The target is large ribosomal subunit protein uL14c from Helicosporidium sp. subsp. Simulium jonesii.

Target sequence: MIQAQTILQVADNTGAKEIMCIRVLRGSSKKGARVGDIIVAVVKKTKKQTSVKKSEIVRAVIVRTRTTIHRANGMHLKFNENAAVLVTKELHPKGTRLFGPIPYECSEAGLNSIISLAPYII

Starting antibody Fv, the first reference, numbered sequentially along each chain: VH: EVQLVQSGAEVKKPGESLKISCKGSGYTLNKYSIGWVRQMPGKGLEWMGIIFPRSGRIRYSPSFQGQVTISADKSITTAYLQWSSLKASDTAMYYCARQELRKRLDYWGQGTLVTVSS VL: DIVMTQTPLSSPVTLGQPASISCRSSQSLGSEIGRALISWLQQRPGQPPRLLIYDGSNRASGVPDRFSGSGAGTDFTLKISRVEAEDVGVYYCMQYYSTTYTFGGGTKVEIK

Predicted structure:
């Protein structure tokens, strides 16, 4: 579960590398945020000379978690990382490319532009 | 091969309840979602909402939130659209459509005509 | 909600001539890299809608190549290179950029 102070890798080409969760804006669970949920976060690391600055407050969609995702038929999915994609207030990617797999659960959350830009969906 | 078969036309009076159905076949039923679209007589199309049978999650258009209930059976083969109390303004053709992950509404049912009149 | 404005409302066309249908959105519908989150639907008289074009320019399976979609940002076009009798019907654009899908008002194509 993603909670306040959780560090996430940024899975887009915005130039941000790491963000830290401040709070959950739209969560599917009272215990914290899951894949497809929206957080407010602070940028902790960036590449040099990017439009996204260290300490900037951003919105992000969670796209991968170390916490297990339970699916029908007993399938379980989890990742070796917590990852997020930076988004606008309208929930559209700030970047033009996404990296790594994006779970189906983002489609159920109505994150259509995330799904459209995903390199592959699992 | 992909088929969405809807229940037959309905003639109802104001205040009556109604539940219409959409049964999907010919594809992997737990990977796709079913959306509902209204077309009032002589008018265009209106997206009502969608159900994801895999999770049971439902999203409604704001215009239809609280006006109808979207559901599916436990086997995820059939989606439903339901009114608790019909109004004359509910007279319309109602379509179900399969949502494919990238194409969205790629296959459509034949439609269910609902007529609500005194 | 994203408003989709279609023009014209009616497009009478001589058989074999081209038709062009426009759809304008109240906001941008996605990436400028050639993937707009808009589809085009055909509804022949007395039939359910049929998907023609998705993601702005991709033809759905079984759709003749006389149908093409283009556009970016807020302006999108469906073209029929040579209208045939079977192309009579109402054409709708639909955006799925937002979590709430919305349709254009429709364009009636008919043979004059």

All structures and outcomes here are computed predictions, untested by experiment.

## Candidate 1

What does heavy-chain F52K/R102Y do?

Computed binding falls sharply. In the reference, heavy-chain F52 rests against target S107 and E108, and heavy-chain R102 hydrogen-bonds to the backbone of target S116 and A118. The candidate has no reliable pose, and neither swap can be blamed alone.

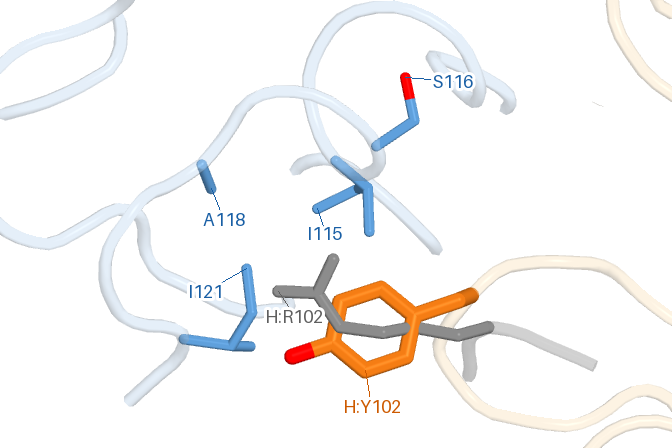
Heavy-chain R102Y, with the old side chain gray, the new orange, and target I115, S116, A118 and I121 blue. The close-ups each come from a single predicted structure, whose polar contacts are dashed; the text follows the consensus of the predictions, so the two can differ.

## Candidate 2

How does heavy-chain R59N fare?

Computed binding goes down. Arginine lies against target G110, whereas asparagine only grazes target E108 and G110, and heavy-chain R57 loses its packing against E108. The shorter side chain probably lacks the reach.

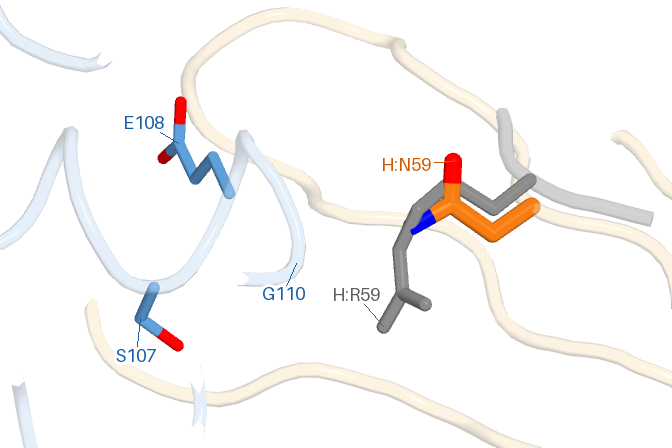
Heavy-chain R59N with target S107, E108 and G110.

## Candidate 3

What follows from heavy-chain S55R?

Computed binding drops steeply. Serine hydrogen-bonds to target E108, while arginine yields no dependable pose. Although its charge complements glutamate, it may be too bulky here.

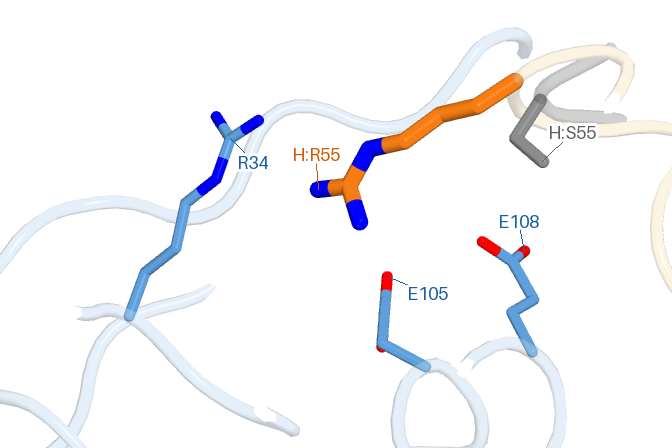
Heavy-chain S55R with target R34, E105 and E108.

## Candidate 4

What about heavy-chain K31L/S55R with light-chain Y101L?

Computed binding goes far down, and the pose is uncertain. Heavy-chain K31 and light-chain Y101 only brush target Y104 and N112, respectively. S55R, damaging by itself, could account for the loss.

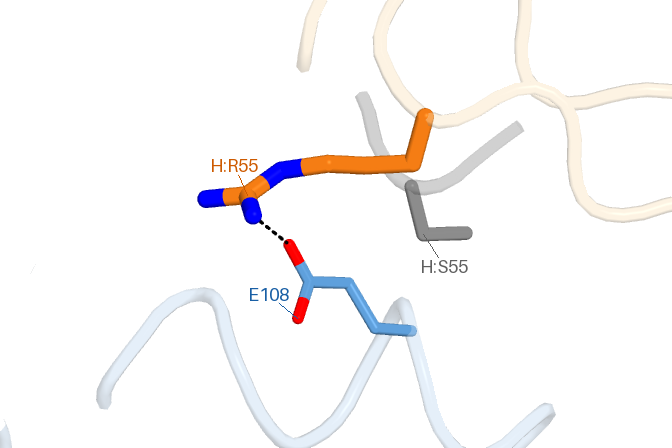
Heavy-chain S55R with target E108, the old binder overlaid on the new pose.

## Candidate 5

How does heavy-chain F52R/R57L with light-chain R35Y compare?

Computed binding is much lower. The swaps replace two heavy-chain residues touching target E108 and a light-chain arginine bonded to the backbone of target S116. Without a trustworthy pose, the cause stays unresolved.

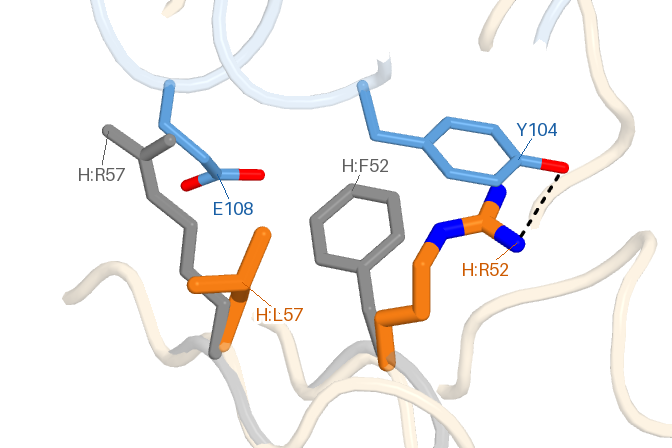
Heavy-chain F52R/R57L with target Y104 and E108, the old binder overlaid on the new pose.

## Candidate 6

What happens with heavy-chain R54V/S55R and light-chain R35K?

Computed binding goes down. Heavy-chain position 54 sheds a positive charge near target R71, but the serine that bonds to target E108 also goes. The new contacts cannot be placed reliably, including any between the lysine and target S116.

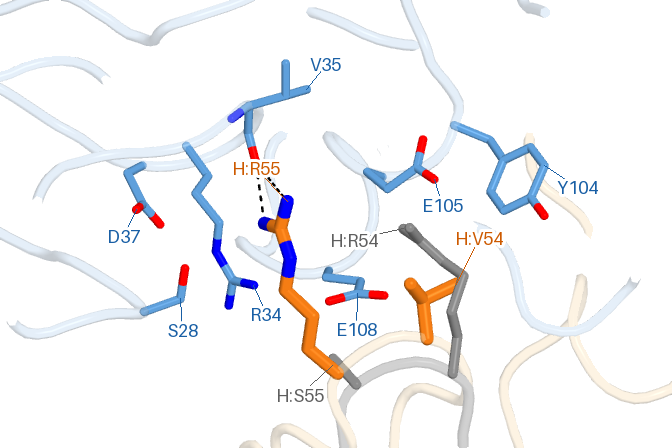
Heavy-chain R54V/S55R with target S28, R34, V35, D37, Y104, E105 and E108, the old binder overlaid on the new pose.

## Candidate 7

What does heavy-chain L101M do?

Computed binding holds about level, so the reference stays. Like leucine, methionine nestles against target Y104 and I121, suggesting that either nonpolar side chain suits this patch.

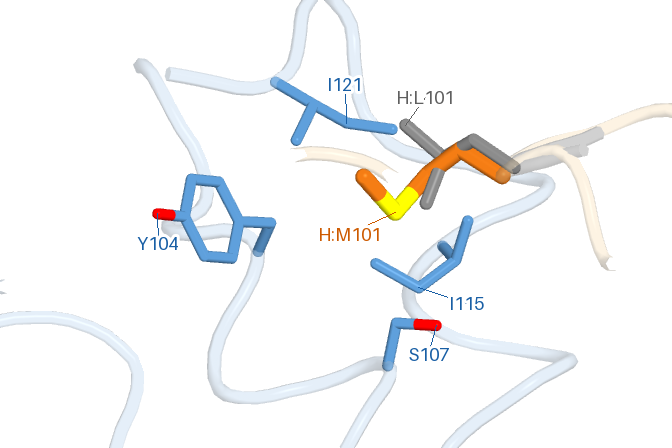
Heavy-chain L101M with target Y104, S107, I115 and I121.

## Candidate 8

How does heavy-chain R54V with light-chain Y97F fare?

Computed binding hardly moves. Valine removes the like-charge pairing with target R71, touches target R71, Y104 and E108, and bonds backbone to backbone with target A72. Phenylalanine keeps target H92 and adds E90 and S113. Packing lost by heavy-chain F52 and R57 may offset these gains.

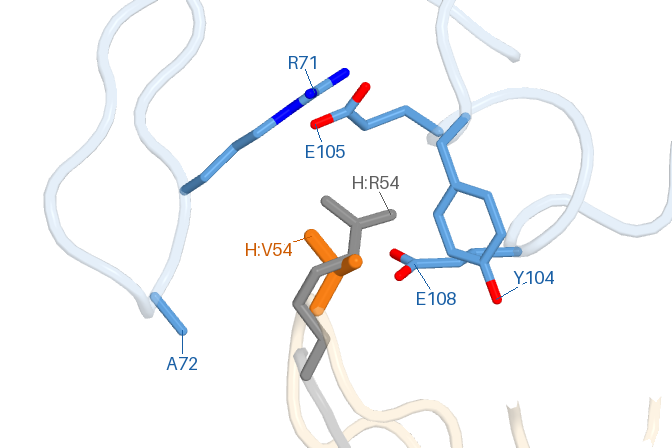
Heavy-chain R54V with target R71, A72, Y104, E105 and E108.

## Candidate 9

What about heavy-chain R54V/L101V with light-chain Y96R?

Computed binding is essentially unchanged. Heavy-chain V54 again meets target R71 and A72, and heavy-chain V101 retains target Y104 and I121. Light-chain position 96 still bonds to target N112 through its own backbone, which may explain its tolerance.

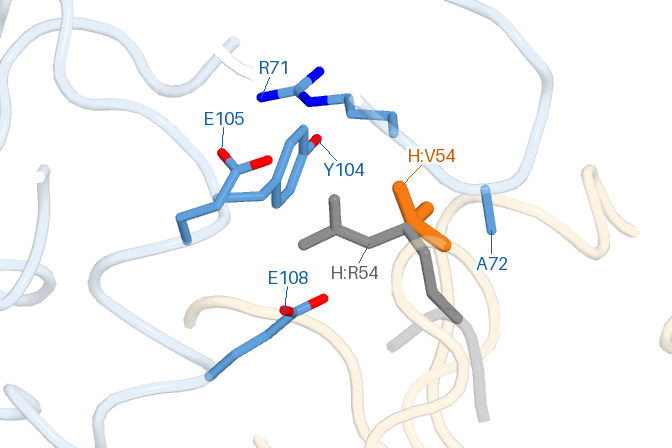
Heavy-chain R54V with target R71, A72, Y104, E105 and E108.

## Candidate 10

What follows from heavy-chain S33G?

Computed binding goes up, making this the reference. Neither residue steadily touches the target, but the pose shifts. Heavy-chain K31 settles against target Y104, heavy-chain R102 bonds to the backbone of target I115, and heavy-chain R54 leaves target R71, though some favorable contacts also disappear. Glycine may act indirectly by giving the loop room or flexibility.

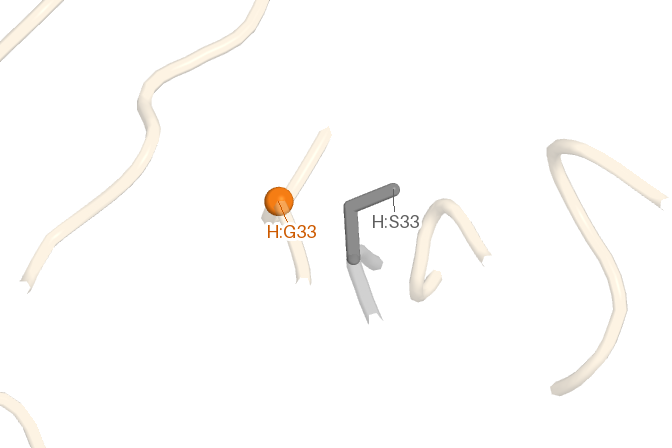
Heavy-chain S33G, with no target residue close enough to draw.

## Candidate 11

How does heavy-chain N30T/R54D with light-chain T99S compare?

Computed binding rises, and all three swaps join the reference. Heavy-chain T30 presses on target Y104, which asparagine only skimmed, while heavy-chain D54 and light-chain S99 loosen contact with target A72 and G110, respectively. In the shifted pose, heavy-chain K103 bonds to target S107 and heavy-chain R104 releases target N112. No single swap can take the credit.

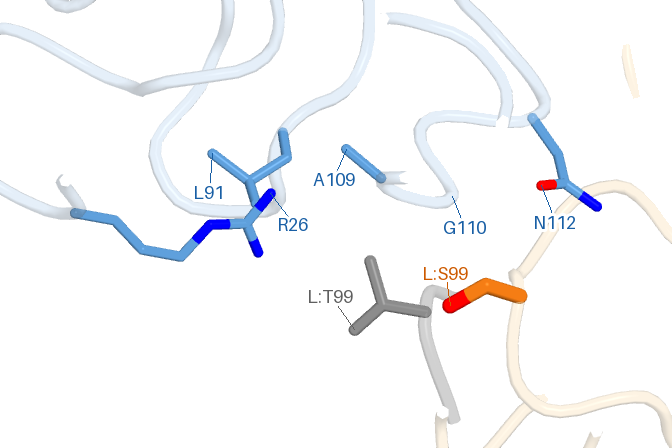
Light-chain T99S with target R26, L91, A109, G110 and N112.

## Candidate 12

What does heavy-chain R102M do?

Computed binding plunges. Arginine donates hydrogen bonds to the backbone of target I115 and A118 and leans on target I121. Methionine touches I115 and I121 in a shifted pose, but nonpolar contact apparently cannot replace the charged group.

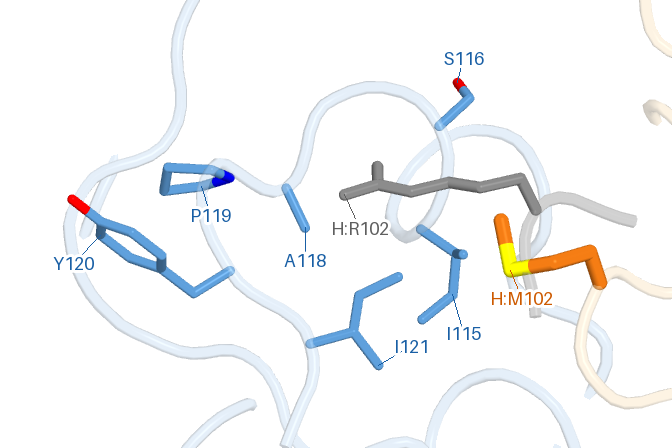
Heavy-chain R102M with target I115, S116, A118, P119, Y120 and I121.

## Candidate 13

What does heavy-chain R102K do?

Computed binding stays about the same, and arginine is retained. Lysine keeps the contact with target I121 without the backbone hydrogen bonds. Set beside methionine, this suggests that positive charge matters more than those particular bonds, perhaps because it complements carbonyls at the end of a target helix.

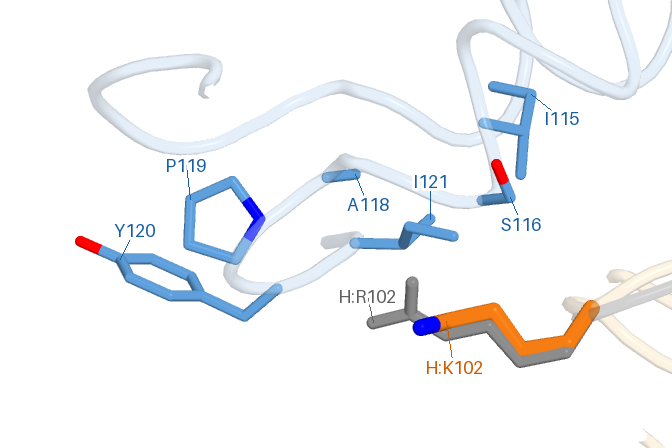
Heavy-chain R102K with target I115, S116, A118, P119, Y120 and I121.

## Candidate 14

What happens with heavy-chain L101P/K103G?

Computed binding goes up, giving a new reference. Proline keeps target I121 and adds a hydrogen bond from its backbone to target S107. Glycine gives up lysine's contacts with target S107, G110 and I115 and only grazes N112. Together, rigid proline and flexible glycine may favor a better-fitting loop shape.

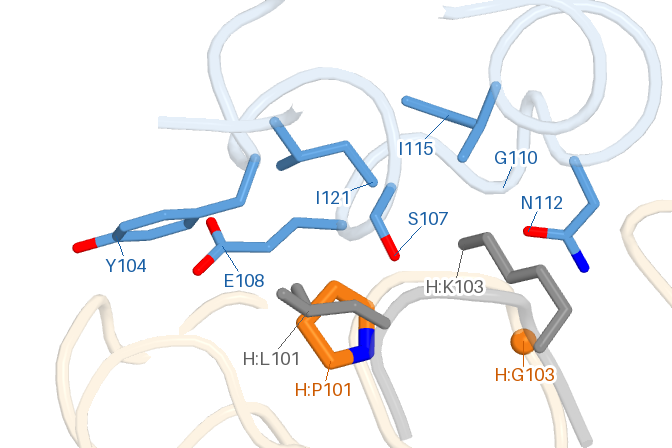
Heavy-chain L101P/K103G with target Y104, S107, E108, G110, N112, I115 and I121.

## Candidate 15

How does heavy-chain F52R/D54W fare?

Computed binding falls heavily. The old residues sit against target E108 and A72, respectively, and both new ones hydrogen-bond to E108. However, heavy-chain R59 and P101 lose their bonds to target E108 and S107. This exchange does not readily explain so large a drop.

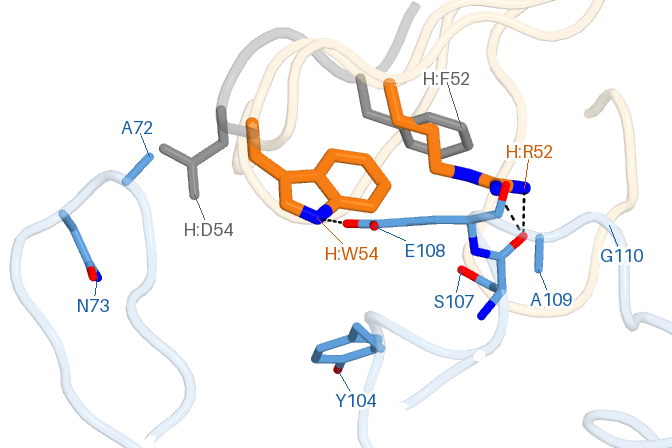
Heavy-chain F52R/D54W with target A72, N73, Y104, S107, E108, A109 and G110.

## Candidate 16

What follows from light-chain I38L?

Computed binding shows no real change. The two side chains are chemically alike, and neither makes lasting contact with the target.

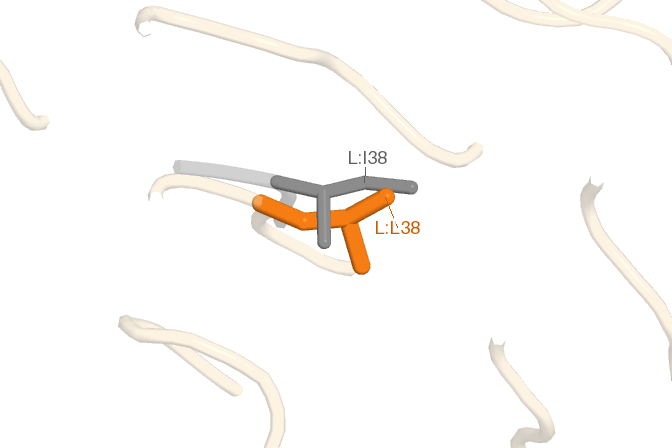
Light-chain I38L, with no target residue close enough to draw.

## Candidate 17

How does heavy-chain D54V/P101V compare?

Computed binding is about even. Heavy-chain V54 loosens contact with target A72, while heavy-chain V101 keeps target S107 and I121 and adds Y104. Heavy-chain R102 loses its bond to target A118. Proline itself therefore seems dispensable, though the reference keeps it.

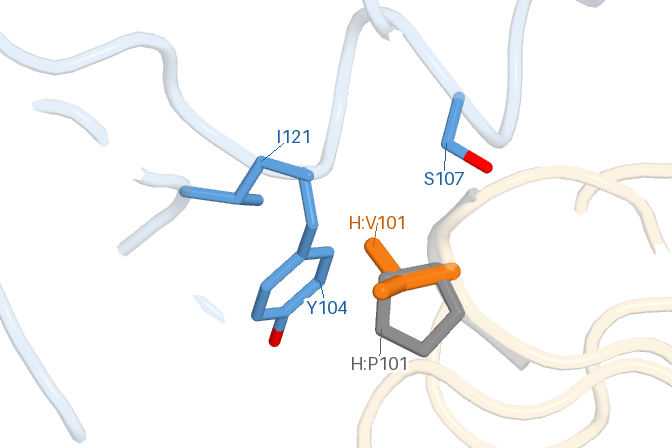
Heavy-chain P101V with target Y104, S107 and I121.

## Candidate 18

What about heavy-chain E100D with light-chain Y97Q/S98H?

Computed binding remains roughly level, and the swaps are not kept. Either acid only brushes target S107, glutamine retains target H92 but loses S113, and histidine drops serine's faint contacts. These positions appear peripheral.

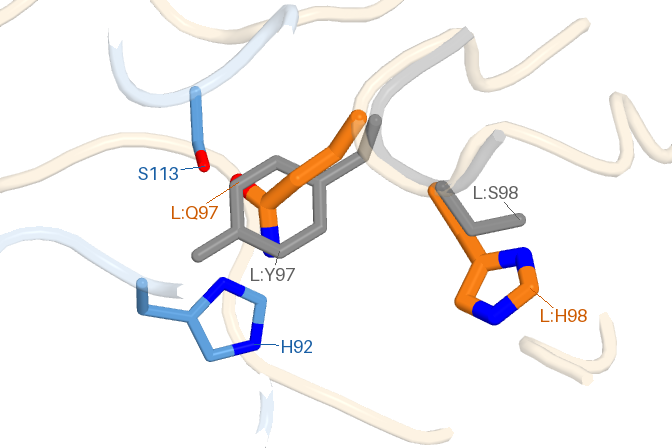
Light-chain Y97Q/S98H with target H92 and S113.

## What the predictions favor

Candidate 14 is the best overall, with computed binding far above the start. It carries heavy-chain N30T/S33G/R54D/L101P/K103G and light-chain T99S.

Final sequence: VH: EVQLVQSGAEVKKPGESLKISCKGSGYTLTKYGIGWVRQMPGKGLEWMGIIFPDSGRIRYSPSFQGQVTISADKSITTAYLQWSSLKASDTAMYYCARQEPRGRLDYWGQGTLVTVSS VL: DIVMTQTPLSSPVTLGQPASISCRSSQSLGSEIGRALISWLQQRPGQPPRLLIYDGSNRASGVPDRFSGSGAGTDFTLKISRVEAEDVGVYYCMQYYSSTYTFGGGTKVEIK

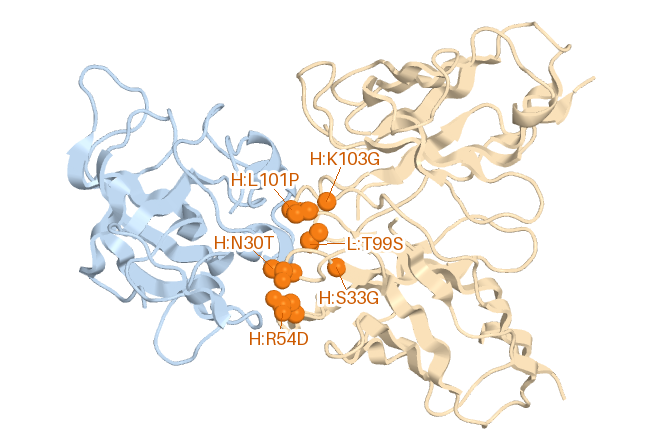
The final complex, with the target pale blue, the binder pale orange and side chains that differ from the start as orange spheres.

The predictions favor a binder that covers the target from Y104 to I121. On the heavy chain, they favor a positive side chain at 102 near target I115, A118 and I121, and a nonpolar one at 101 against I121. Around target E108, they favor keeping heavy-chain F52 for aromatic packing, S55 as a small hydrogen-bond partner and R59 for reach. Heavy-chain G33 seems to help indirectly, while heavy-chain T30 and G103 are supported only in combinations. The light chain holds target H92, N112 and S116 and tolerates several swaps at its positions 96 to 98.

The swaps to avoid, by these predictions, are heavy-chain S55R, R59N and loss of the charge at heavy-chain 102. A positive residue at heavy-chain 52 is also suspect, although it never appears as a lone swap.